User: A cysteine among aromatic side chains marks this site on a DUF3283 domain-containing protein from Chromatiaceae.

The target: MNLCQLPKEQQEMAAAETLACFWLYQKRAGKMNRLAIQNKLADMPEKQREQHRAALNKYRNDFGEGKA

The starting minibinder, 88 residues long: SLLDKIDDLITQAKEIIKIIKKDPDFAEFLEKSKDPPVRDFPKDVKDAYEELEKLKKEKGEVDEKAYNEIKSKFYSAIRALQLAFMNN

Modelled complex:
């Protein structure tokens, strides 16, 4: 299948994944904390909130935040 | 059609940029960063977006190879940014 015809939701996920990587990067550097990230999610419509939460879960191990 | 594919990618590029720019912490970071993937990201995405708009205006002579090259450039910029965050 042609990637240029991906559903709009997959396009939105690419943006959410980029922001999630940025937030995790900032959190690892001590420049952003869990509360700040939670506030960003709370300010989003439910669909976008779930997209960003899924992206955070997807990448958390790459930043050393795996579940203990 | 190829014209439909161009429209879809333009819409995709606009949505991704809009979502990313809504985060004020990311916007501030982009403005201050000196690392090439982060420093160059706003321009790379804007250039790809403008190339797509130009390609759309050249109806009837659009080369699918040119479309695929612009699409690849756009997604490579996004991936380079993600990798920069993971590796630093």
């Amino acid at each position: 299948m042609n990637l240029c015809q991906l559903p709009k939701e997959q396009q939105e996920m690419a943006a959410a994944e980029t922001l999630a990587c940025f937030w995790l990067y900032q959190k690892r550097a001590g420049k952003m904390n869990r509360l700040a990230i939670q506030n960003k999610l709370a300010d989003m419509p439910e669909k976008q909130r779930e997209q960003h939460r899924a992206a955070l879960n997807k990448y958390r191990n790459d930043f050393g935040e795996g579940k203990a | 059609s190829l014209l439909d594919k161009i429209d879809d990618l333009i819409t995709q590029a606009k949505e991704i940029i809009k979502i990313i720019k809504k985060d004020p912490d990311f916007a501030e970071f982009l403005e201050k960063s000196k690392d090439p993937p982060v420093r160059d990201f706003p321009k790379d995405v804007k250039d790809a977006y403008e190339e797509l708009e130009k390609l759309k205006k050249e109806k009837g002579e659009v080369d699918e190879k040119a479309y695929n090259e612009i699409k690849s450039k756009f997604y490579s910029a996004i991936r380079a940014l993600q990798l920069a965050f993971m590796n630093n």

How are edits to the binder compared?

Advisor: Each round edits the template, the best design so far. All structures, and all verdicts on binding, are computed rather than measured.

User: Binder M86, in helix 4, rests against target Y59, D62 and F63. After M86→I, is modelled binding more or less avid?

Advisor: More avid, it seems, so this becomes the template. Isoleucine keeps D62 and F63, leaves Y59 and adds a backbone hydrogen bond to target R28. A shorter, stiffer side chain may seat the helix end better.

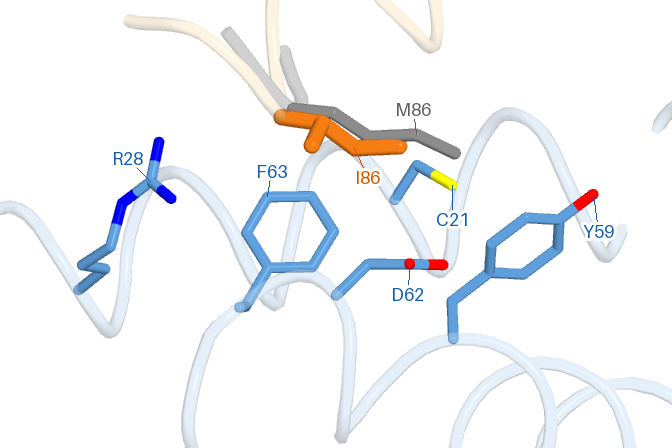
M86→I, old side chain gray and new orange, with target R28, Y59, D62 and F63 in blue. Each close-up shows one of several predicted models, with close polar atoms joined by dashes; some don't hold up in repeat predictions, and the text doesn't count them.

User: L81 in helix 4 only grazes target T18. Does L81→H improve predicted affinity over the template?

Advisor: No, it comes out poorer. Histidine finds no stable partner on the target. Leucine may support the binder's own packing, though the contacts leave the cause unclear.

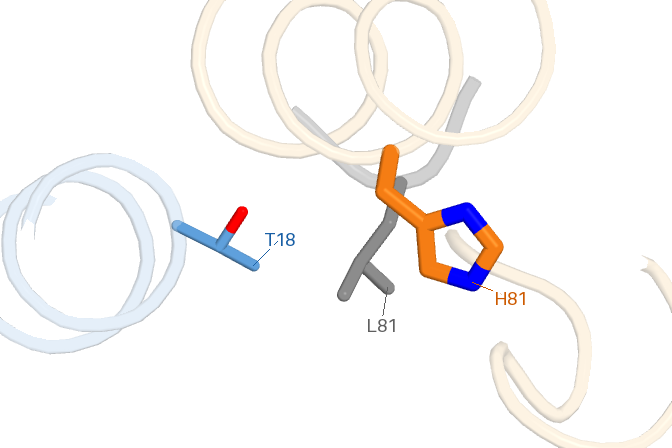
L81→H beside target T18.

User: F29 in helix 2 lies against target F22 and Y25. Would F29→W leave binding unaffected?

Advisor: No, binding is predicted to drop. Tryptophan meets the same two rings, so its extra bulk perhaps fits less comfortably.

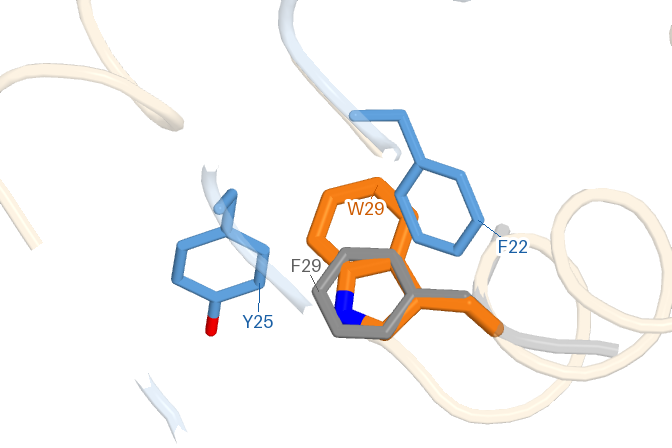
F29→W with target F22 and Y25.

User: D25 in helix 2 touches target F22 and M32 and forms a salt bridge with K40. F85 in helix 4 contacts target C21, F22, Y25 and F63, with a backbone hydrogen bond to R28. After D25→W and F85→Y, is binding more or less avid?

Advisor: Far less avid, by prediction, and the binder cannot be placed reliably. The lost charge or a hydroxyl crowding the aromatic pocket could be responsible, but this round cannot separate them.

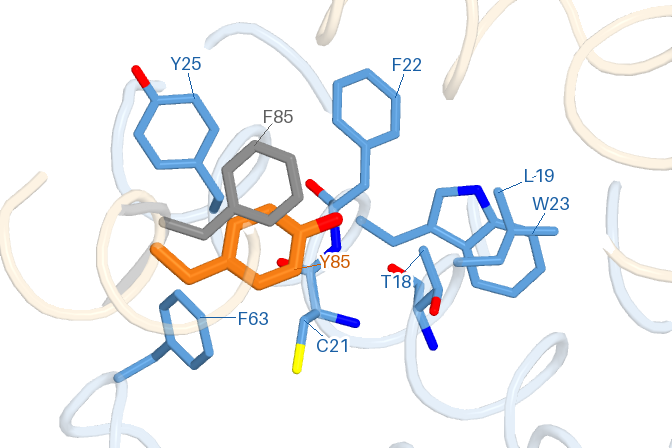
F85→Y, overlaid on the earlier pose, with target C21, F22, Y25 and F63.

User: E15 in helix 1 brushes target A15, and binder F85 still occupies that pocket. Do E15→A and F85→M give better affinity?

Advisor: Yes, better predicted affinity, and both enter the template. Methionine retains all of phenylalanine's partners, while the new alanine still only brushes the target. A flexible chain may suit the pocket, or removing glutamate may help near an acidic stretch of the target; neither edit is isolated.

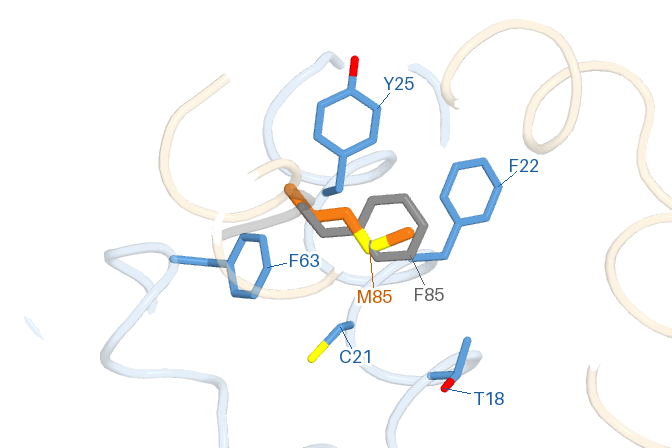
F85→M among target C21, F22, Y25 and F63.

User: G60, in a binder loop, has no lasting target contact. Would G60→D leave binding unaffected?

Advisor: Yes, essentially unaffected in the model, so the template stays. Aspartate also lacks a partner, which probably explains the tolerance.

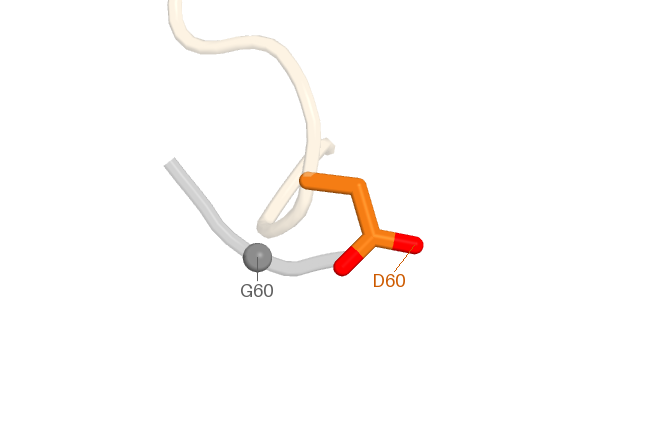
G60→D, with no target residue close enough to draw.

User: F26 in helix 2 leans on target T18 and F22, while the binder's terminal N88 skims target Y25 and R28. After F26→L and N88→H, is binding more or less avid?

Advisor: Apparently neither; predicted binding looks unchanged, and neither edit is kept. Leucine holds only F22, and histidine settles against Y25. A loss and a gain could cancel, or both could be minor.

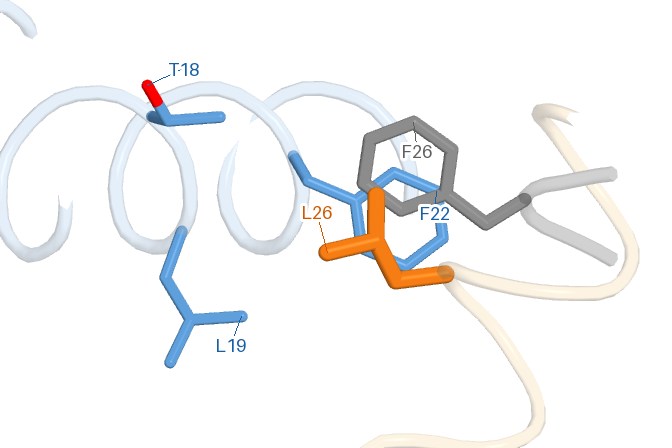
F26→L with target T18, L19 and F22.

User: Q82 in helix 4 touches target C21 and Y59 and hydrogen-bonds to that tyrosine. Does Q82→I give better affinity?

Advisor: No, far poorer predicted affinity. The binder shifts, and isoleucine meets target F22, Y25 and F63 instead. Its side chain cannot form the hydrogen bond, which may hold helix 4 in register.

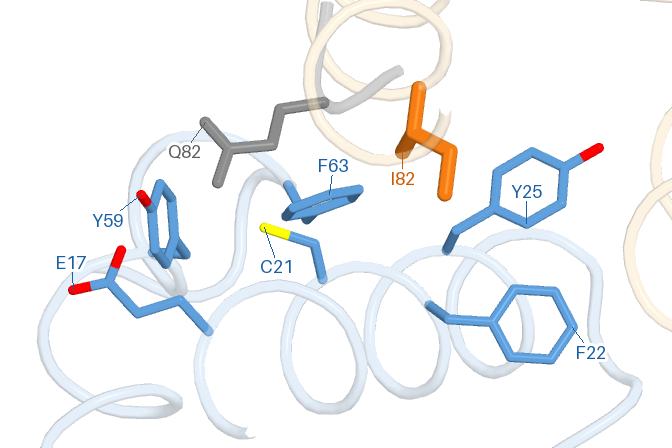
Q82→I with target C21, F22, Y25, Y59 and F63.

User: N87, ending helix 4, hardly reaches target R28. Would N87→W leave binding unaffected?

Advisor: No, computed binding drops. Tryptophan makes no lasting target contact, and binder Q12 loses a hydrogen bond to the backbone of target A15. How the edit causes this is unclear.

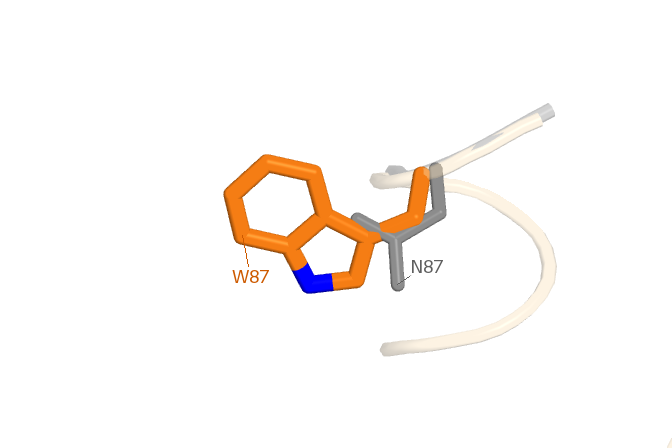
N87→W, with no target residue within drawing range.

User: In helix 4, K71 has no regular target partner and Y75 touches target A14. After K71→R and Y75→F, is binding more or less avid?

Advisor: Neither, the prediction suggests, and the template stands. Neither new residue engages the target steadily, so the tyrosine's contact seems dispensable.

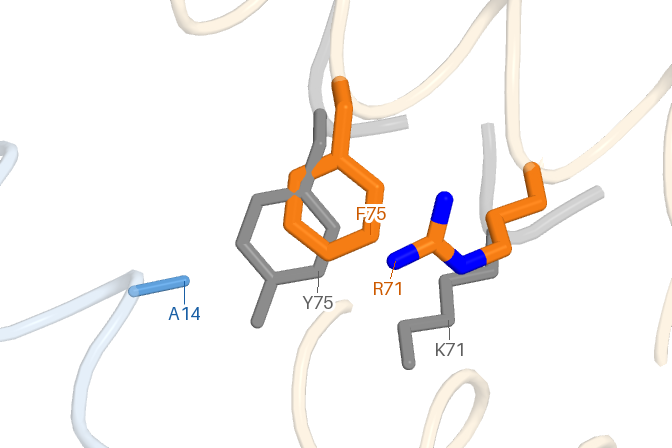
Y75→F and K71→R with target A14.

User: I78 in helix 4 grazes target A14 and T18, and binder Q82 has its bond to target Y59. Do I78→V and Q82→I improve affinity?

Advisor: No, modelled affinity is much poorer. The binder moves, valine just reaches T18, and isoleucine holds only target C21. Since Q82→I alone also fares very badly, it probably explains the loss.

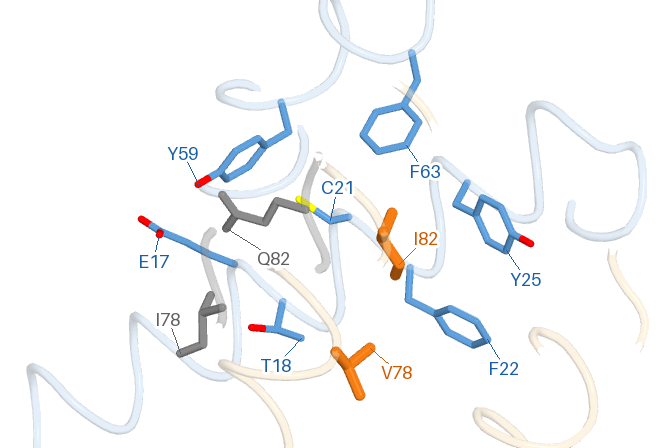
Q82→I and I78→V with target T18, C21 and Y59.

User: Binder K71 still lacks a partner, and N88 skims target Y25 and R28. Would pairing K71→R with N88→H leave binding unaffected?

Advisor: Yes, predicted binding is about the same, so neither is adopted. The pose shifts, arginine stays unengaged, and histidine again lies against Y25, apparently adding little.

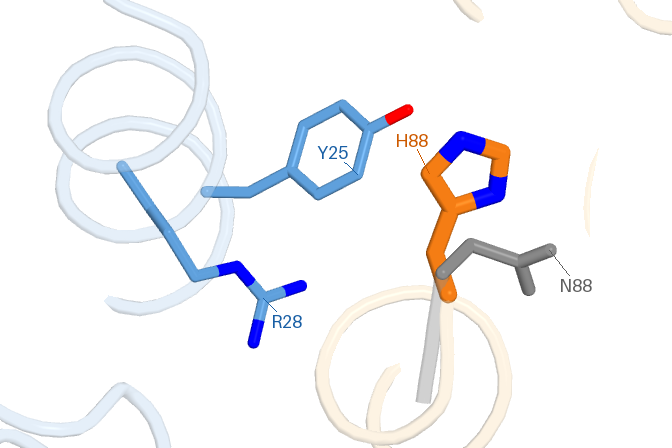
N88→H with target Y25 and R28.

User: Binder F26 covers target T18 and F22. After F26→Q, is binding more or less avid?

Advisor: Much less avid, in the model. Glutamine keeps F22 and loses T18. Leucine does likewise in its paired round without a net penalty, so the likelier problem is a polar amide against a hydrophobic surface.

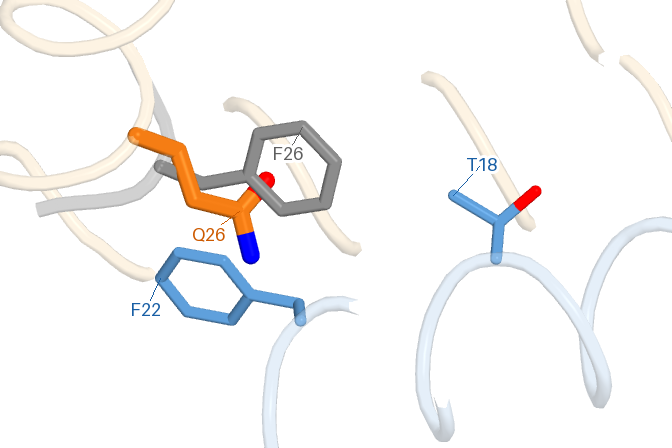
F26→Q with target T18 and F22.

User: D8 in helix 1 touches target Q11 and sits near the similarly charged target E12. Does D8→Q give better affinity?

Advisor: No, computed affinity is about equal, and aspartate stays. Glutamine keeps Q11 and removes the like-charge pairing, which suggests that this repulsion costs little.

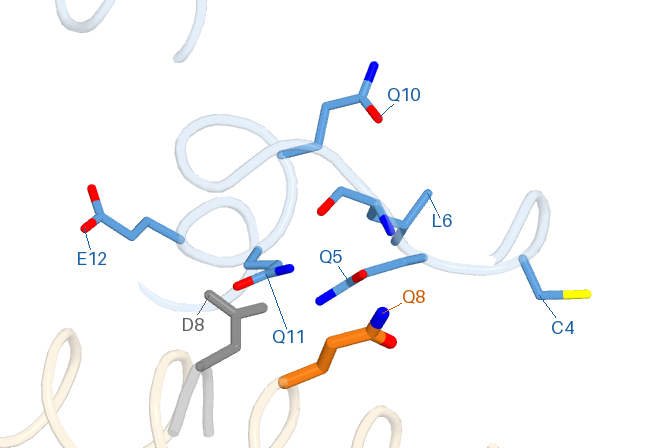
D8→Q with target Q11 and E12.

User: Binder Q82 contacts target C21 and Y59, while binder I86 contacts target R28, D62 and F63. Would Q82→K with I86→L leave binding unaffected?

Advisor: No, binding is expected to drop. Both keep their partners and hydrogen bonds, and lysine even adds a salt bridge to target E17, so these contacts do not explain it. Partly burying a charge or changing the branching at 86 might be costly.

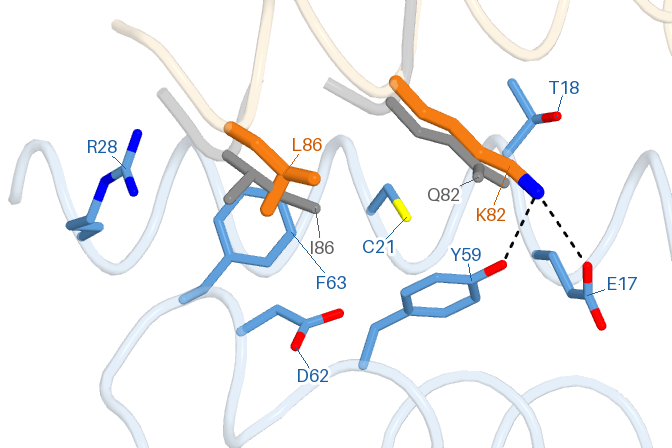
Q82→K and I86→L with target E17, C21, Y59, D62 and F63.

User: K5 in helix 1 makes no consistent target contact. After K5→H, is binding more or less avid?

Advisor: Seemingly neither; modelled binding is level, and lysine remains. Histidine merely brushes target K8, probably too lightly to matter.

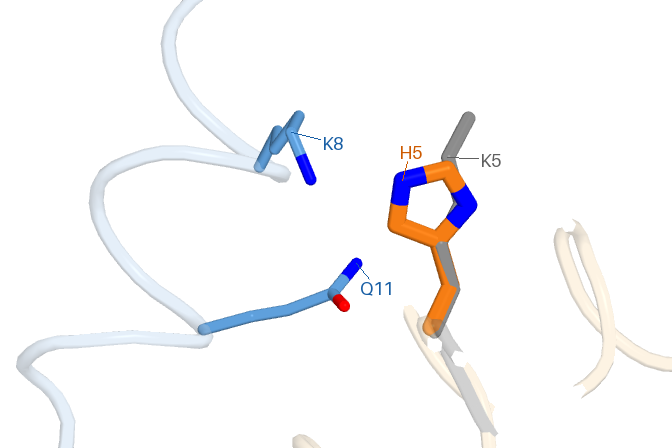
K5→H, with the old binder overlaid on the new pose, near target K8 and Q11.

User: Binder Q82 sits against target C21 and Y59. Does Q82→L give better affinity than the template has?

Advisor: No, far poorer predicted affinity. The binder adopts a different pose, with leucine against target C21, F22, Y25 and F63. As with isoleucine, the Y59 bond disappears, and a greasy side chain may be drawn toward the aromatic pocket.

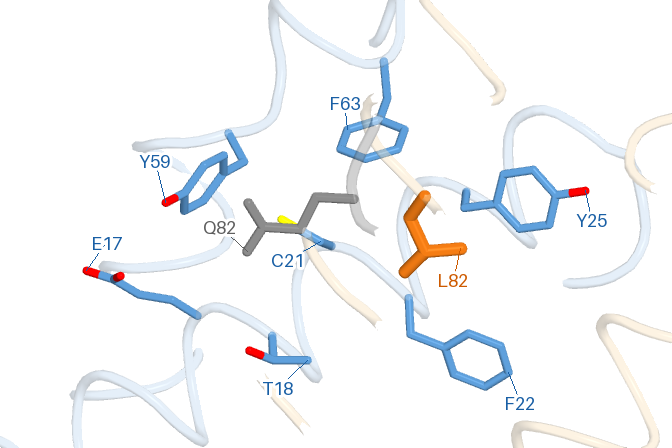
Q82→L with target C21, F22, Y25, Y59 and F63.

User: Binder M85 fills the pocket of target C21, F22, Y25 and F63, its backbone bonded to R28. Would M85→L leave binding unaffected?

Advisor: Yes, essentially unaffected by prediction, so methionine stays. Leucine keeps all those partners despite a shifted pose, suggesting that the pocket accepts either nonpolar chain.

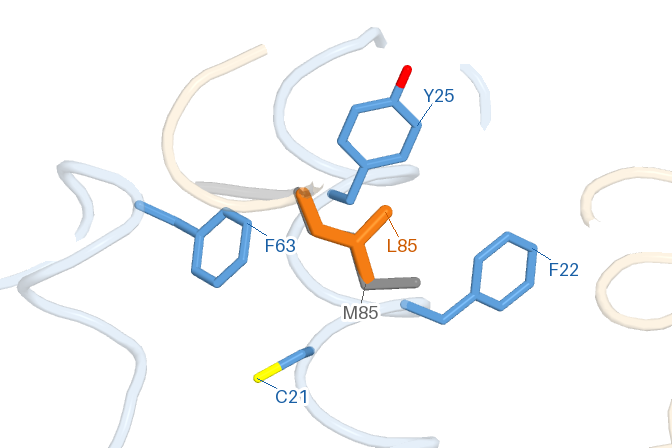
M85→L among target C21, F22, Y25 and F63.

User: Which design is best overall?

Advisor: The one carrying E15→A, F85→M and M86→I, predicted to bind better than the start, with a confidently modelled interface: SLLDKIDDLITQAKAIIKIIKKDPDFAEFLEKSKDPPVRDFPKDVKDAYEELEKLKKEKGEVDEKAYNEIKSKFYSAIRALQLAMINN

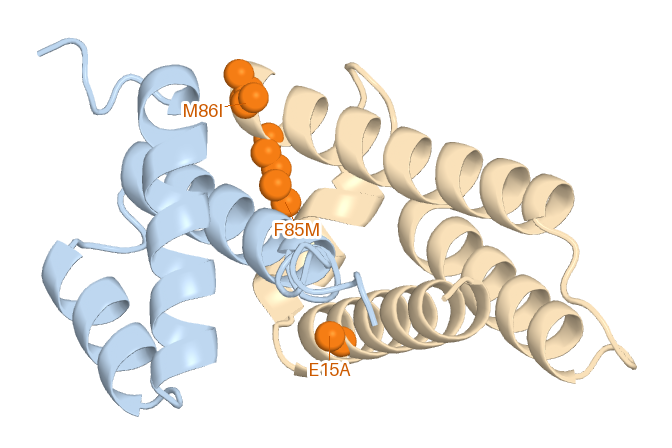
The final complex, target pale blue and binder pale orange, with side chains that differ from the start as orange spheres.

User: What does this target want from a binder?

Advisor: The predictions favor a hydrophobic core with one well-placed polar residue. On binder helix 4, that means glutamine at 82 to hydrogen-bond with target Y59, methionine or leucine at 85 in the aromatic pocket, and isoleucine at 86 against target D62 and F63. Backbone bonds from 85 and 86 reach target R28.

On helix 2, they favor phenylalanine at 29 and a nonpolar residue at 26, both covering target F22. Helix 1 extends the interface through Q12, I16 and I19, though no round tests these.

They disfavor isoleucine or leucine at binder position 82 and glutamine at 26 most strongly, along with D25→W and F85→Y together. Tryptophan at 29 or 87, histidine at 81, and Q82→K paired with I86→L also lower predicted binding.